# Residue Replacements in a Minibinder Against Sigma-24

The target was RNA polymerase subunit sigma-24 from Streptomycetaceae.

Target sequence: MRSADLEEFRGFAEDRLPHLRRTAYLMCGDWHHAEDITQTALTKLYAVWGRRHRIDNLEAYAHRVLTRACIDHTRRRWRREDPTSALPDRAGPGADPALGLQVRAALAVLPPRQRAVVVLRFWADLDIKATAKALGCTVGTVKTHSSRALTRLRELLGESDPFNELSVAPAPLKEML

Starting binder sequence: MSRKERREIRKRMLHDRLRDLERRIRAAARAGDPEGAEIYQRRYVAIYKRMIDVLEEELRDDD

In silico complex, binder last:
């Protein structure tokens, strides 16, 4: 790889690292594994960097690698732990407290494919076509998973007692005033 | 401007709002300000629900 290509890769990686890390964390729910998953994605991007012009959509490729690693990790975690009991924003070093607790908890309840669709559409800001490329599925599948995920999230965020579980937060007093 | 274009602008504004609230939650946490963090967390959920509305509209209209 030429020196100029390496400098461009470093710039791209530095610019994207916080976004990819956040996306991985939202998809897998474990900040430490999100770091490993992000490094895997960057390593694979580095390996193809010299021929990046041949990749149809580099952003979708990066998210595809990230999503696959998160899904594989989540399946292993699913067998061993309660999906919501190990939210790492409180427990581990490097946890990012900036992520909304109620939204993270709601995302953790979703099936992995539905969670990935929502995270890619909401936080990665991919359109439906790019999301399909990242997930390796059809546009129709993205639409179906999106619809199911959005319905479920609305239910979880709008449910019941504001102090006990996932609840619709009342409007802050400032917004009401 | 078309309806699609207005929706994309709205999505961008909501994304920017969510990112700003994430920064504010982070800052409140560093400052040891749980009351401020709680206010921003509630706003985050409200904005997130508005984004859900926009994405549901997108699914109905464009796809």
């Amino acid at each position: 790889m030429r020196s100029a290509d390496l400098e461009e890769f470093r710039g791209f990686a530095e610019d994207r690292l916080p976004h990819l890390r956040r996306t991985a964390y939202l998809m897998c729910g474990d900040w430490h594994h999100a770091e490993d998953i992000t490094q895997t994605a960057l390593t694979k991007l580095y390996a193809v960097w010299g021929r990046r012009h041949r990749i149809d959509n580099l952003e979708a490729y990066a998210h595809r690698v990230l999503t696959r690693a998160c899904i594989d990790h989540t399946r292993r975690r699913w067998r061993r732990e309660d999906p919501t009991s190990a939210l790492p924003d409180r427990a581990g070093p490097g946890a990012d407290p900036a992520l909304g607790l109620q939204v993270r908890a709601a995302l953790a309840v979703l099936p992995p494919r539905q969670r990935a669709v929502v995270v890619l559409r909401f936080w990665a800001d991919l359109d439906i076509k790019a999301t399909a490329k990242a997930l390796g599925c059809t546009v129709g599948t993205v639409k179906t998973h999106s619809s199911r995920a959005l319905t479920r999230l609305r239910e979880l965020l709008g449910e019941s007692d504001p102090f006990n579980e996932l609840s619709v937060a009342p409007a802050p007093l400032k917004e009401m005033l | 401007m078309s309806r699609k274009e207005r929706r994309e602008i709205r999505k961008r504004m909501l994304h920017d709002r969510l990112r700003d609230l994430e920064r504010r939650i982070r800052a409140a946490a560093r400052a040891g300000d749980p009351e401020g963090a709680e206010i921003y967390q509630r706003r985050y959920v409200a904005i997130y629900k508005r984004m859900i509305d926009v994405l549901e509209e997108e699914l109905r209209d464009d796809d």

Nothing was measured experimentally: all structures and effects on binding were computational predictions.

## Trial 1: R17L

The replacement R17L altered an arginine in the binder's first helix that had no consistent contact with the target. The variant ranked worse, and the starting design remained the parent. Leu17 found no partner either, while binder Arg19 came near the like-charged target Arg22. That repulsion may have contributed, but contacts at position 17 offered no explanation.

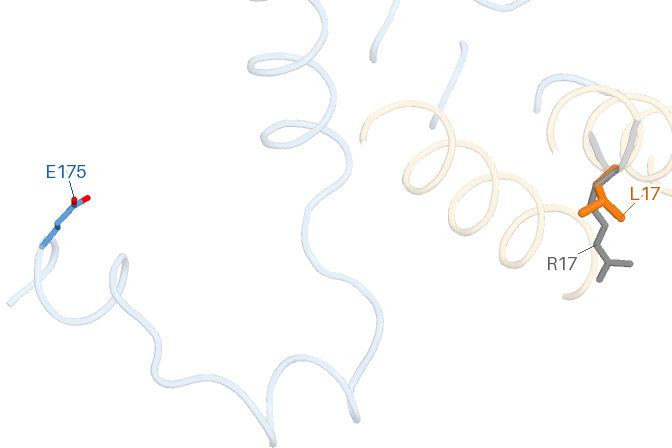
R17L is shown with target Glu175, with the old side chain in gray, the new one in orange and the target in blue. These views use one predicted model apiece and draw its polar contacts as dashes; a bond that most other predictions lack is treated as absent in the text.

## Trial 2: I52F and D63Q

I52F enlarged a second-helix residue that lay against target Phe122, Leu150 and Leu153, while D63Q changed the terminal loop residue, which grazed target Lys143. The pair was predicted to impair binding and was discarded. The binder could not be placed reliably, leaving its new contacts unknown. A phenyl ring may have been too bulky for the isoleucine's site, although neither replacement was tested alone.

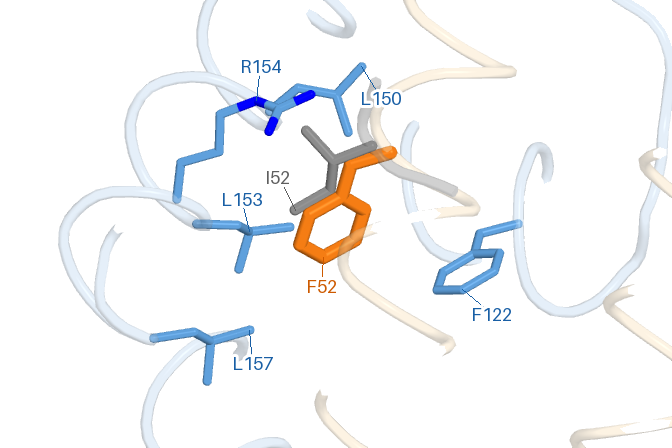
I52F is shown with target Phe122, Leu150, Leu153, Arg154 and Leu157.

## Trial 3: Q41N

Q41N shortened a second-helix amide that rested on target Gly100 and hydrogen-bonded to the backbone of Leu101. Predicted binding was essentially unchanged, and the parent was kept. Asn41 still met Gly100 but lacked the hydrogen bond, suggesting that this bond contributed little.

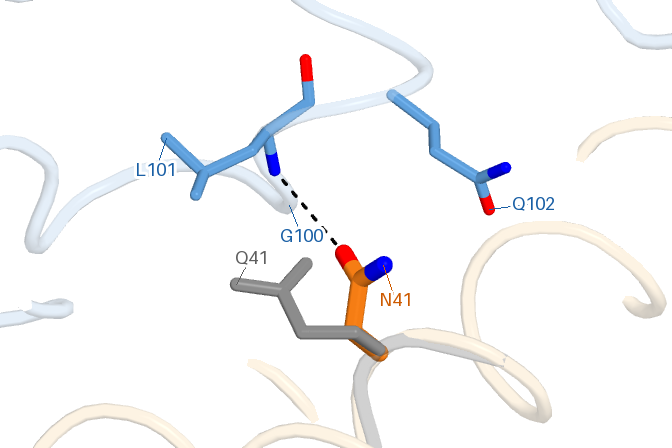
Q41N is shown with target Gly100, Leu101 and Gln102, the old binder superimposed on the new pose.

## Trial 4: Y48F and D63N

Y48F removed the hydroxyl from a second-helix ring surrounded by target Val103, Phe122, Trp123, Leu153 and Leu157. Alongside it, D63N neutralized the terminal side chain that brushed target Lys143. This variant was predicted to bind more tightly and became the parent.

Phe48 retained the same neighbors, Asn63 made no lasting contact, and binder Glu22 settled against target Arg22. Such a hydrophobic pocket plausibly preferred phenylalanine because burying a hydroxyl costs it favorable interactions with water. The contributions of the two replacements were not separated, however.

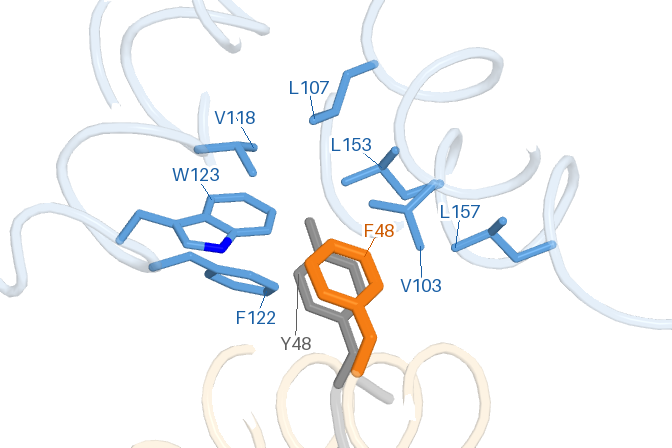
Y48F is shown among target Val103, Leu107, Val118, Phe122, Trp123, Leu153 and Leu157.

## Trial 5: E22R and Y44D

E22R reversed the charge of a first-helix residue that formed a salt bridge with target Arg22 and touched Ala98. Y44D replaced a second-helix ring lying against target Val103. The combination was computed to be strongly unfavorable and was dropped.

The binder's new arginine reached target Trp123 but sat near the positive target Arg22, while Asp44 only skimmed target Ala98, Leu99, Gly100 and Val103. Charge repulsion, lost hydrophobic packing or both could have been responsible.

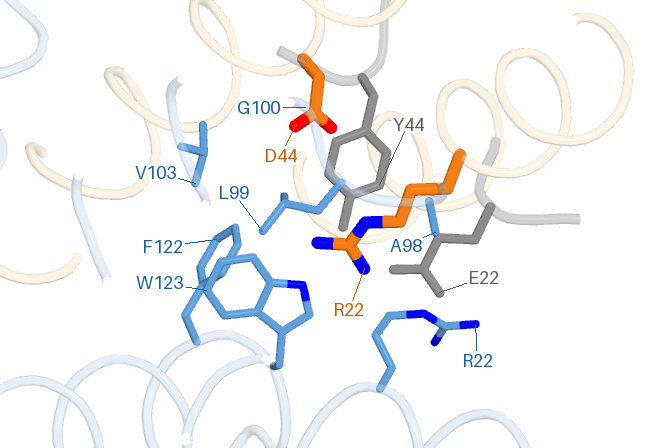
E22R and Y44D are shown with target Arg22, Ala98, Leu99, Gly100, Val103, Phe122 and Trp123.

## Trial 6: E56S

In the second helix, E56S replaced a glutamate that contacted target Leu150 and formed a salt bridge with Arg154. The variant ranked about level with the parent and was not adopted. Ser56 hydrogen-bonded to Arg154, and binder Gln41 lost contact with target Gly100. The new bond, together with the nearby binder Asp53, may have been enough to satisfy the arginine.

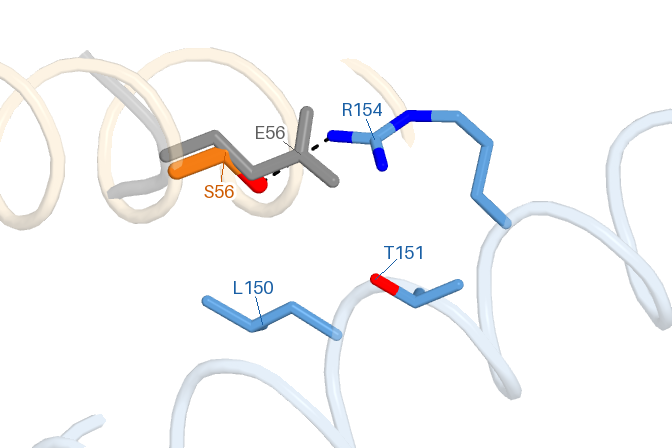
E56S is shown with target Leu150, Thr151 and Arg154.

## Trial 7: Q41V

Q41V replaced the glutamine that, in this parent, touched target Gly100 and hydrogen-bonded to the backbone of Pro97. The result was a much poorer predicted binder, so the parent stood. Val41 scarcely reached Gly100, and binder Glu22 lost its close packing with target Arg22. Since asparagine had been tolerated without a backbone hydrogen bond, the loss of that bond seemed an insufficient explanation. The exposed backbone of this target loop may instead have suited a polar amide better than a branched, nonpolar side chain.

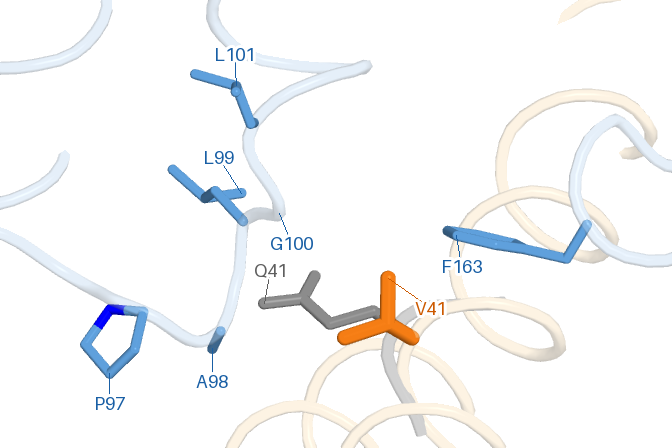
Q41V is shown with target Pro97, Ala98, Leu99, Gly100, Leu101 and Phe163.

## Trial 8: E58L

E58L removed a carboxylate, late in the second helix, that paired with target Arg121. The replacement was computed to be roughly neutral and was not retained. Leu58 had no stable partner, and binder Leu59 lost contact with target Ser147. The salt bridge appeared dispensable, perhaps because surrounding water weakened it.

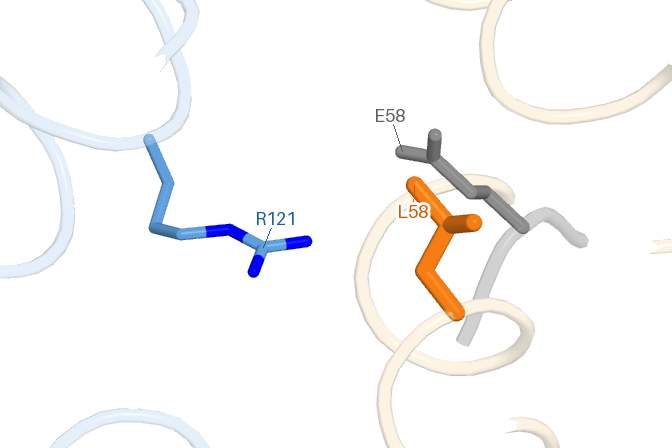
E58L is shown with target Arg121.

## Trial 9: R10E and E56D

R10E reversed a first-helix charge with no regular target contact, and E56D shortened the acid adjoining target Leu150 and Arg154. Predicted binding hardly moved, leaving the parent in place. Glu10 remained unengaged, Asp56 lay against Arg154 and preserved the salt bridge, and binder His15 gained contact with target Phe122. As with serine, a shorter polar residue seemed adequate at position 56.

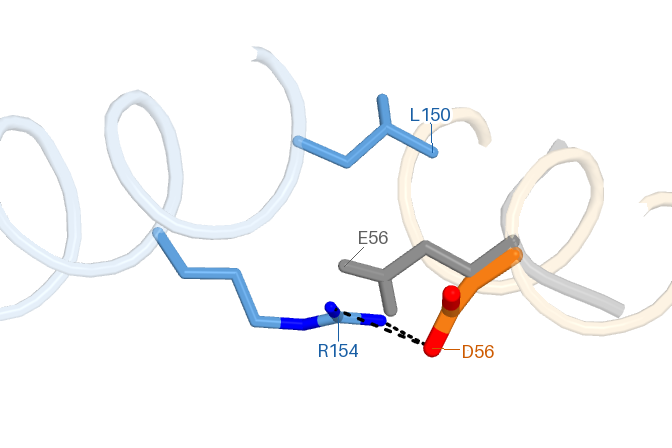
E56D is shown with target Leu150 and Arg154, the old binder superimposed on the new pose.

## Trial 10: L14I and D53N

L14I changed a first-helix residue without persistent target contacts, while D53N neutralized a second-helix salt-bridge partner of target Arg154. The variant ranked much like the parent, which was kept. Ile14 likewise did not engage the target, and Asn53 held Arg154 through a hydrogen bond that may have compensated for the lost charge. Elsewhere, target Phe122 gained contact with binder His15 and lost it with binder Leu55.

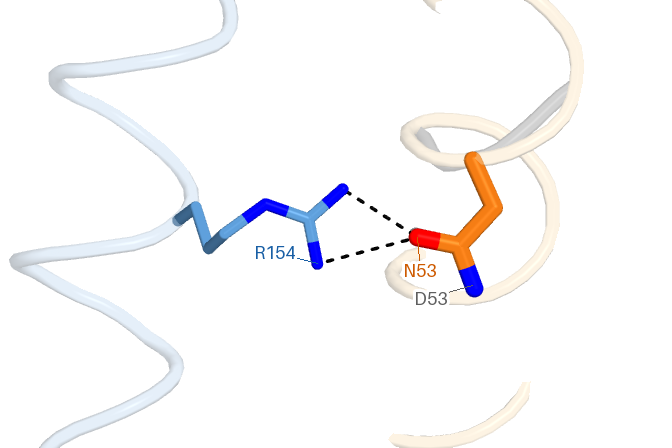
D53N is shown with target Arg154, the old binder overlaid on the new pose.

## Trial 11: K49V

K49V replaced a second-helix lysine that leaned on target Leu157 and hydrogen-bonded to its backbone. No appreciable change in binding was predicted, and the lysine was retained. The binder shifted, with Val49 maintaining only the nonpolar contact to Leu157, which apparently sufficed.

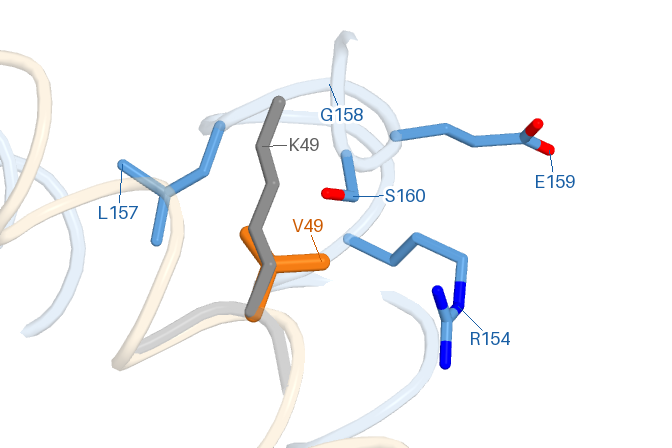
K49V is shown with target Arg154, Leu157, Gly158, Glu159 and Ser160, the old binder overlaid on the new pose.

## Trial 12: K11R

K11R exchanged one basic residue for another in the first helix, where Lys11 sat near the like-charged target Arg121. It was predicted to improve binding, and the variant became the parent.

Arg11 remained near Arg121 but added a salt bridge to target Asp125. The binder also shifted, and its Glu22 no longer pressed against target Arg22, though their salt bridge persisted. Arginine's longer reach and broad guanidinium group probably allowed an attraction that lysine had missed.

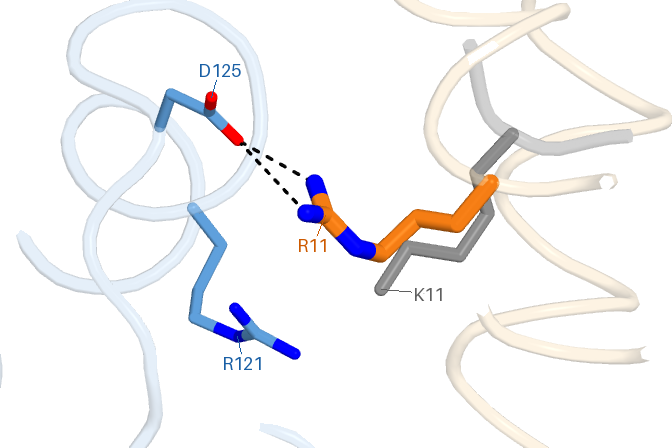
K11R is shown with target Arg121 and Asp125.

## Trial 13: E58F and L59W

E58F and L59W placed aromatic rings near the end of the second helix. Glu58 had paired with target Arg121 and touched Ile128, while Leu59 had rested against target Lys143, Ser146 and Ser147. The variant was predicted to bind far more weakly and was set aside.

Phe58 made no sustained contact. Trp59 contacted target Arg121, Ile128, Lys143 and Ser146 and hydrogen-bonded to Ser146, so its contacts did not explain the decline. Because an earlier parent had tolerated E58L, excess bulk at either position seemed a likelier cause than the lost salt bridge.

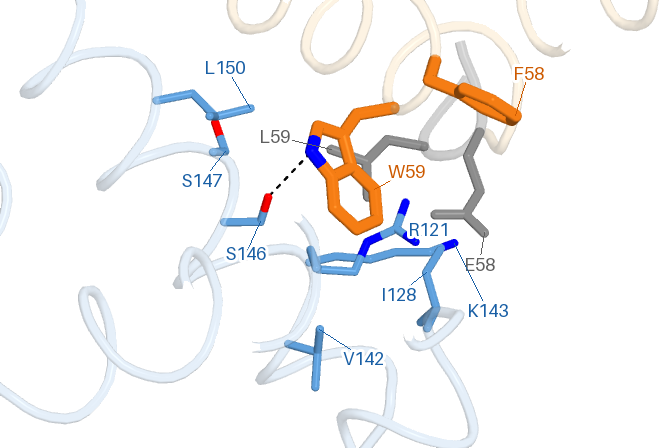
E58F and L59W are shown with target Arg121, Ile128, Val142, Lys143, Ser146, Ser147 and Leu150.

## Trial 14: E56S

E56S recurred, now in the parent carrying Arg11, where Glu56 still touched target Leu150 and paired with Arg154. The computed effect was again negligible, and the replacement was not kept. Ser56 hydrogen-bonded to Arg154, while binder Lys49 and Ile52 gained contacts with target Ser160 and Phe122, respectively. This supported the inference that position 56 needed no charge.

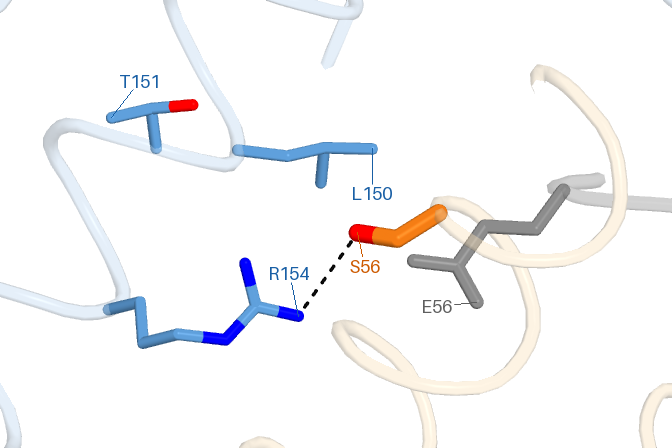
E56S is shown alongside target Leu150, Thr151 and Arg154.

## Trial 15: K49N and M51I

K49N replaced the lysine that engaged target Leu157 through packing and a backbone hydrogen bond, and now also paired with Glu159. On the same helix, M51I replaced a methionine lying against target Phe122. The variant ranked far worse and was rejected.

Asn49 exchanged the lysine's contacts for a backbone hydrogen bond with target Ser160, whereas Ile51 still met Phe122. Binder His15 gained packing and a backbone hydrogen bond at Phe122, and binder Glu8 approached the like-charged target Asp125. Losing the Leu157 contact, which the tolerated valine had preserved, may have mattered, but so may the fit of a stiffer, branched residue at position 51.

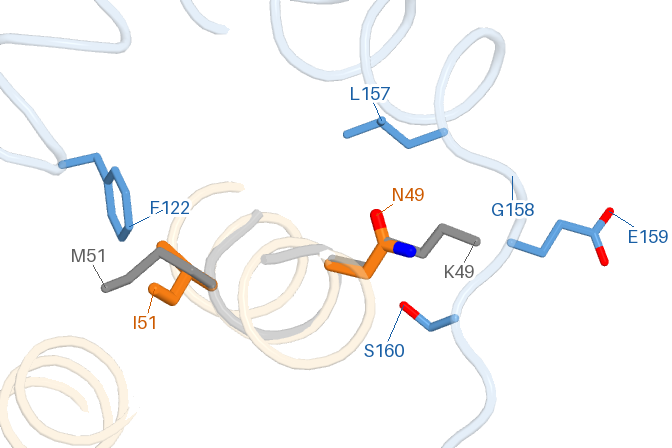
K49N and M51I are shown with target Phe122, Leu157, Gly158, Glu159 and Ser160, the old binder superimposed on the new pose.

## Trial 16: R11N and E22D

R11N removed the arginine that paired with target Asp125 near Arg121. E22D shortened the glutamate that formed a salt bridge with target Arg22, touched Ala98 and hydrogen-bonded to Trp123. Together they were predicted to impair binding severely, and neither was carried forward.

Asn11 only grazed Asp125, and Asp22 kept the salt bridge but lost the other contacts. Binder Arg19 no longer lay near target Arg22, evidently too little relief to compensate. Lost charge at position 11 and lost reach at either site were all plausible causes.

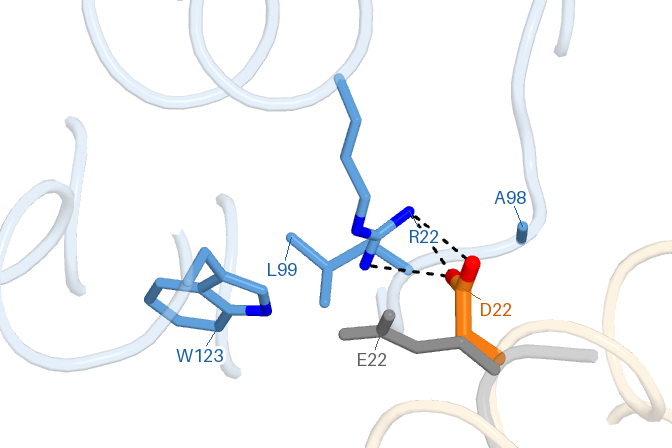
E22D is shown with target Arg22, Ala98, Leu99 and Trp123.

## The final design and the target's preferences

The best design carried K11R, Y48F and D63N. It ranked far better than the starting binder, and its interface was predicted with confidence.

Final binder sequence: MSRKERREIRRRMLHDRLRDLERRIRAAARAGDPEGAEIYQRRYVAIFKRMIDVLEEELRDDN

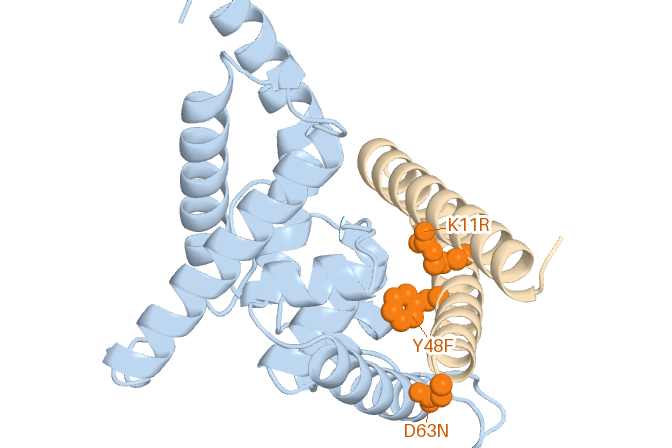
The final complex is shown with the target in pale blue, the binder in pale orange and side chains differing from the start as orange spheres.

The predictions favored a hydrophobic face on the binder's second helix, with Phe48 among target Val103, Phe122, Trp123, Leu153 and Leu157, flanked by binder Tyr44, Met51, Ile52 and Leu55. On the first helix, they favored long charged side chains: Arg11 reaching target Asp125, and Glu22 linking target Arg22 and Trp123. Of these preferences, only that for Arg11 was isolated by a single replacement.

Binder position 41 accepted either amide, and position 49 accepted lysine or valine, both of which contacted target Leu157. Positions 53 and 56 each tolerated a neutral hydrogen-bond partner for target Arg154, and position 58 tolerated leucine. The predictions disfavored valine at 41 and leucine at 17. On the less certain evidence of paired replacements, they also argued against aromatic bulk at 52, 58 and 59, a positive or shortened residue at 22, aspartate at 44, asparagine at 11 or 49, and isoleucine at 51.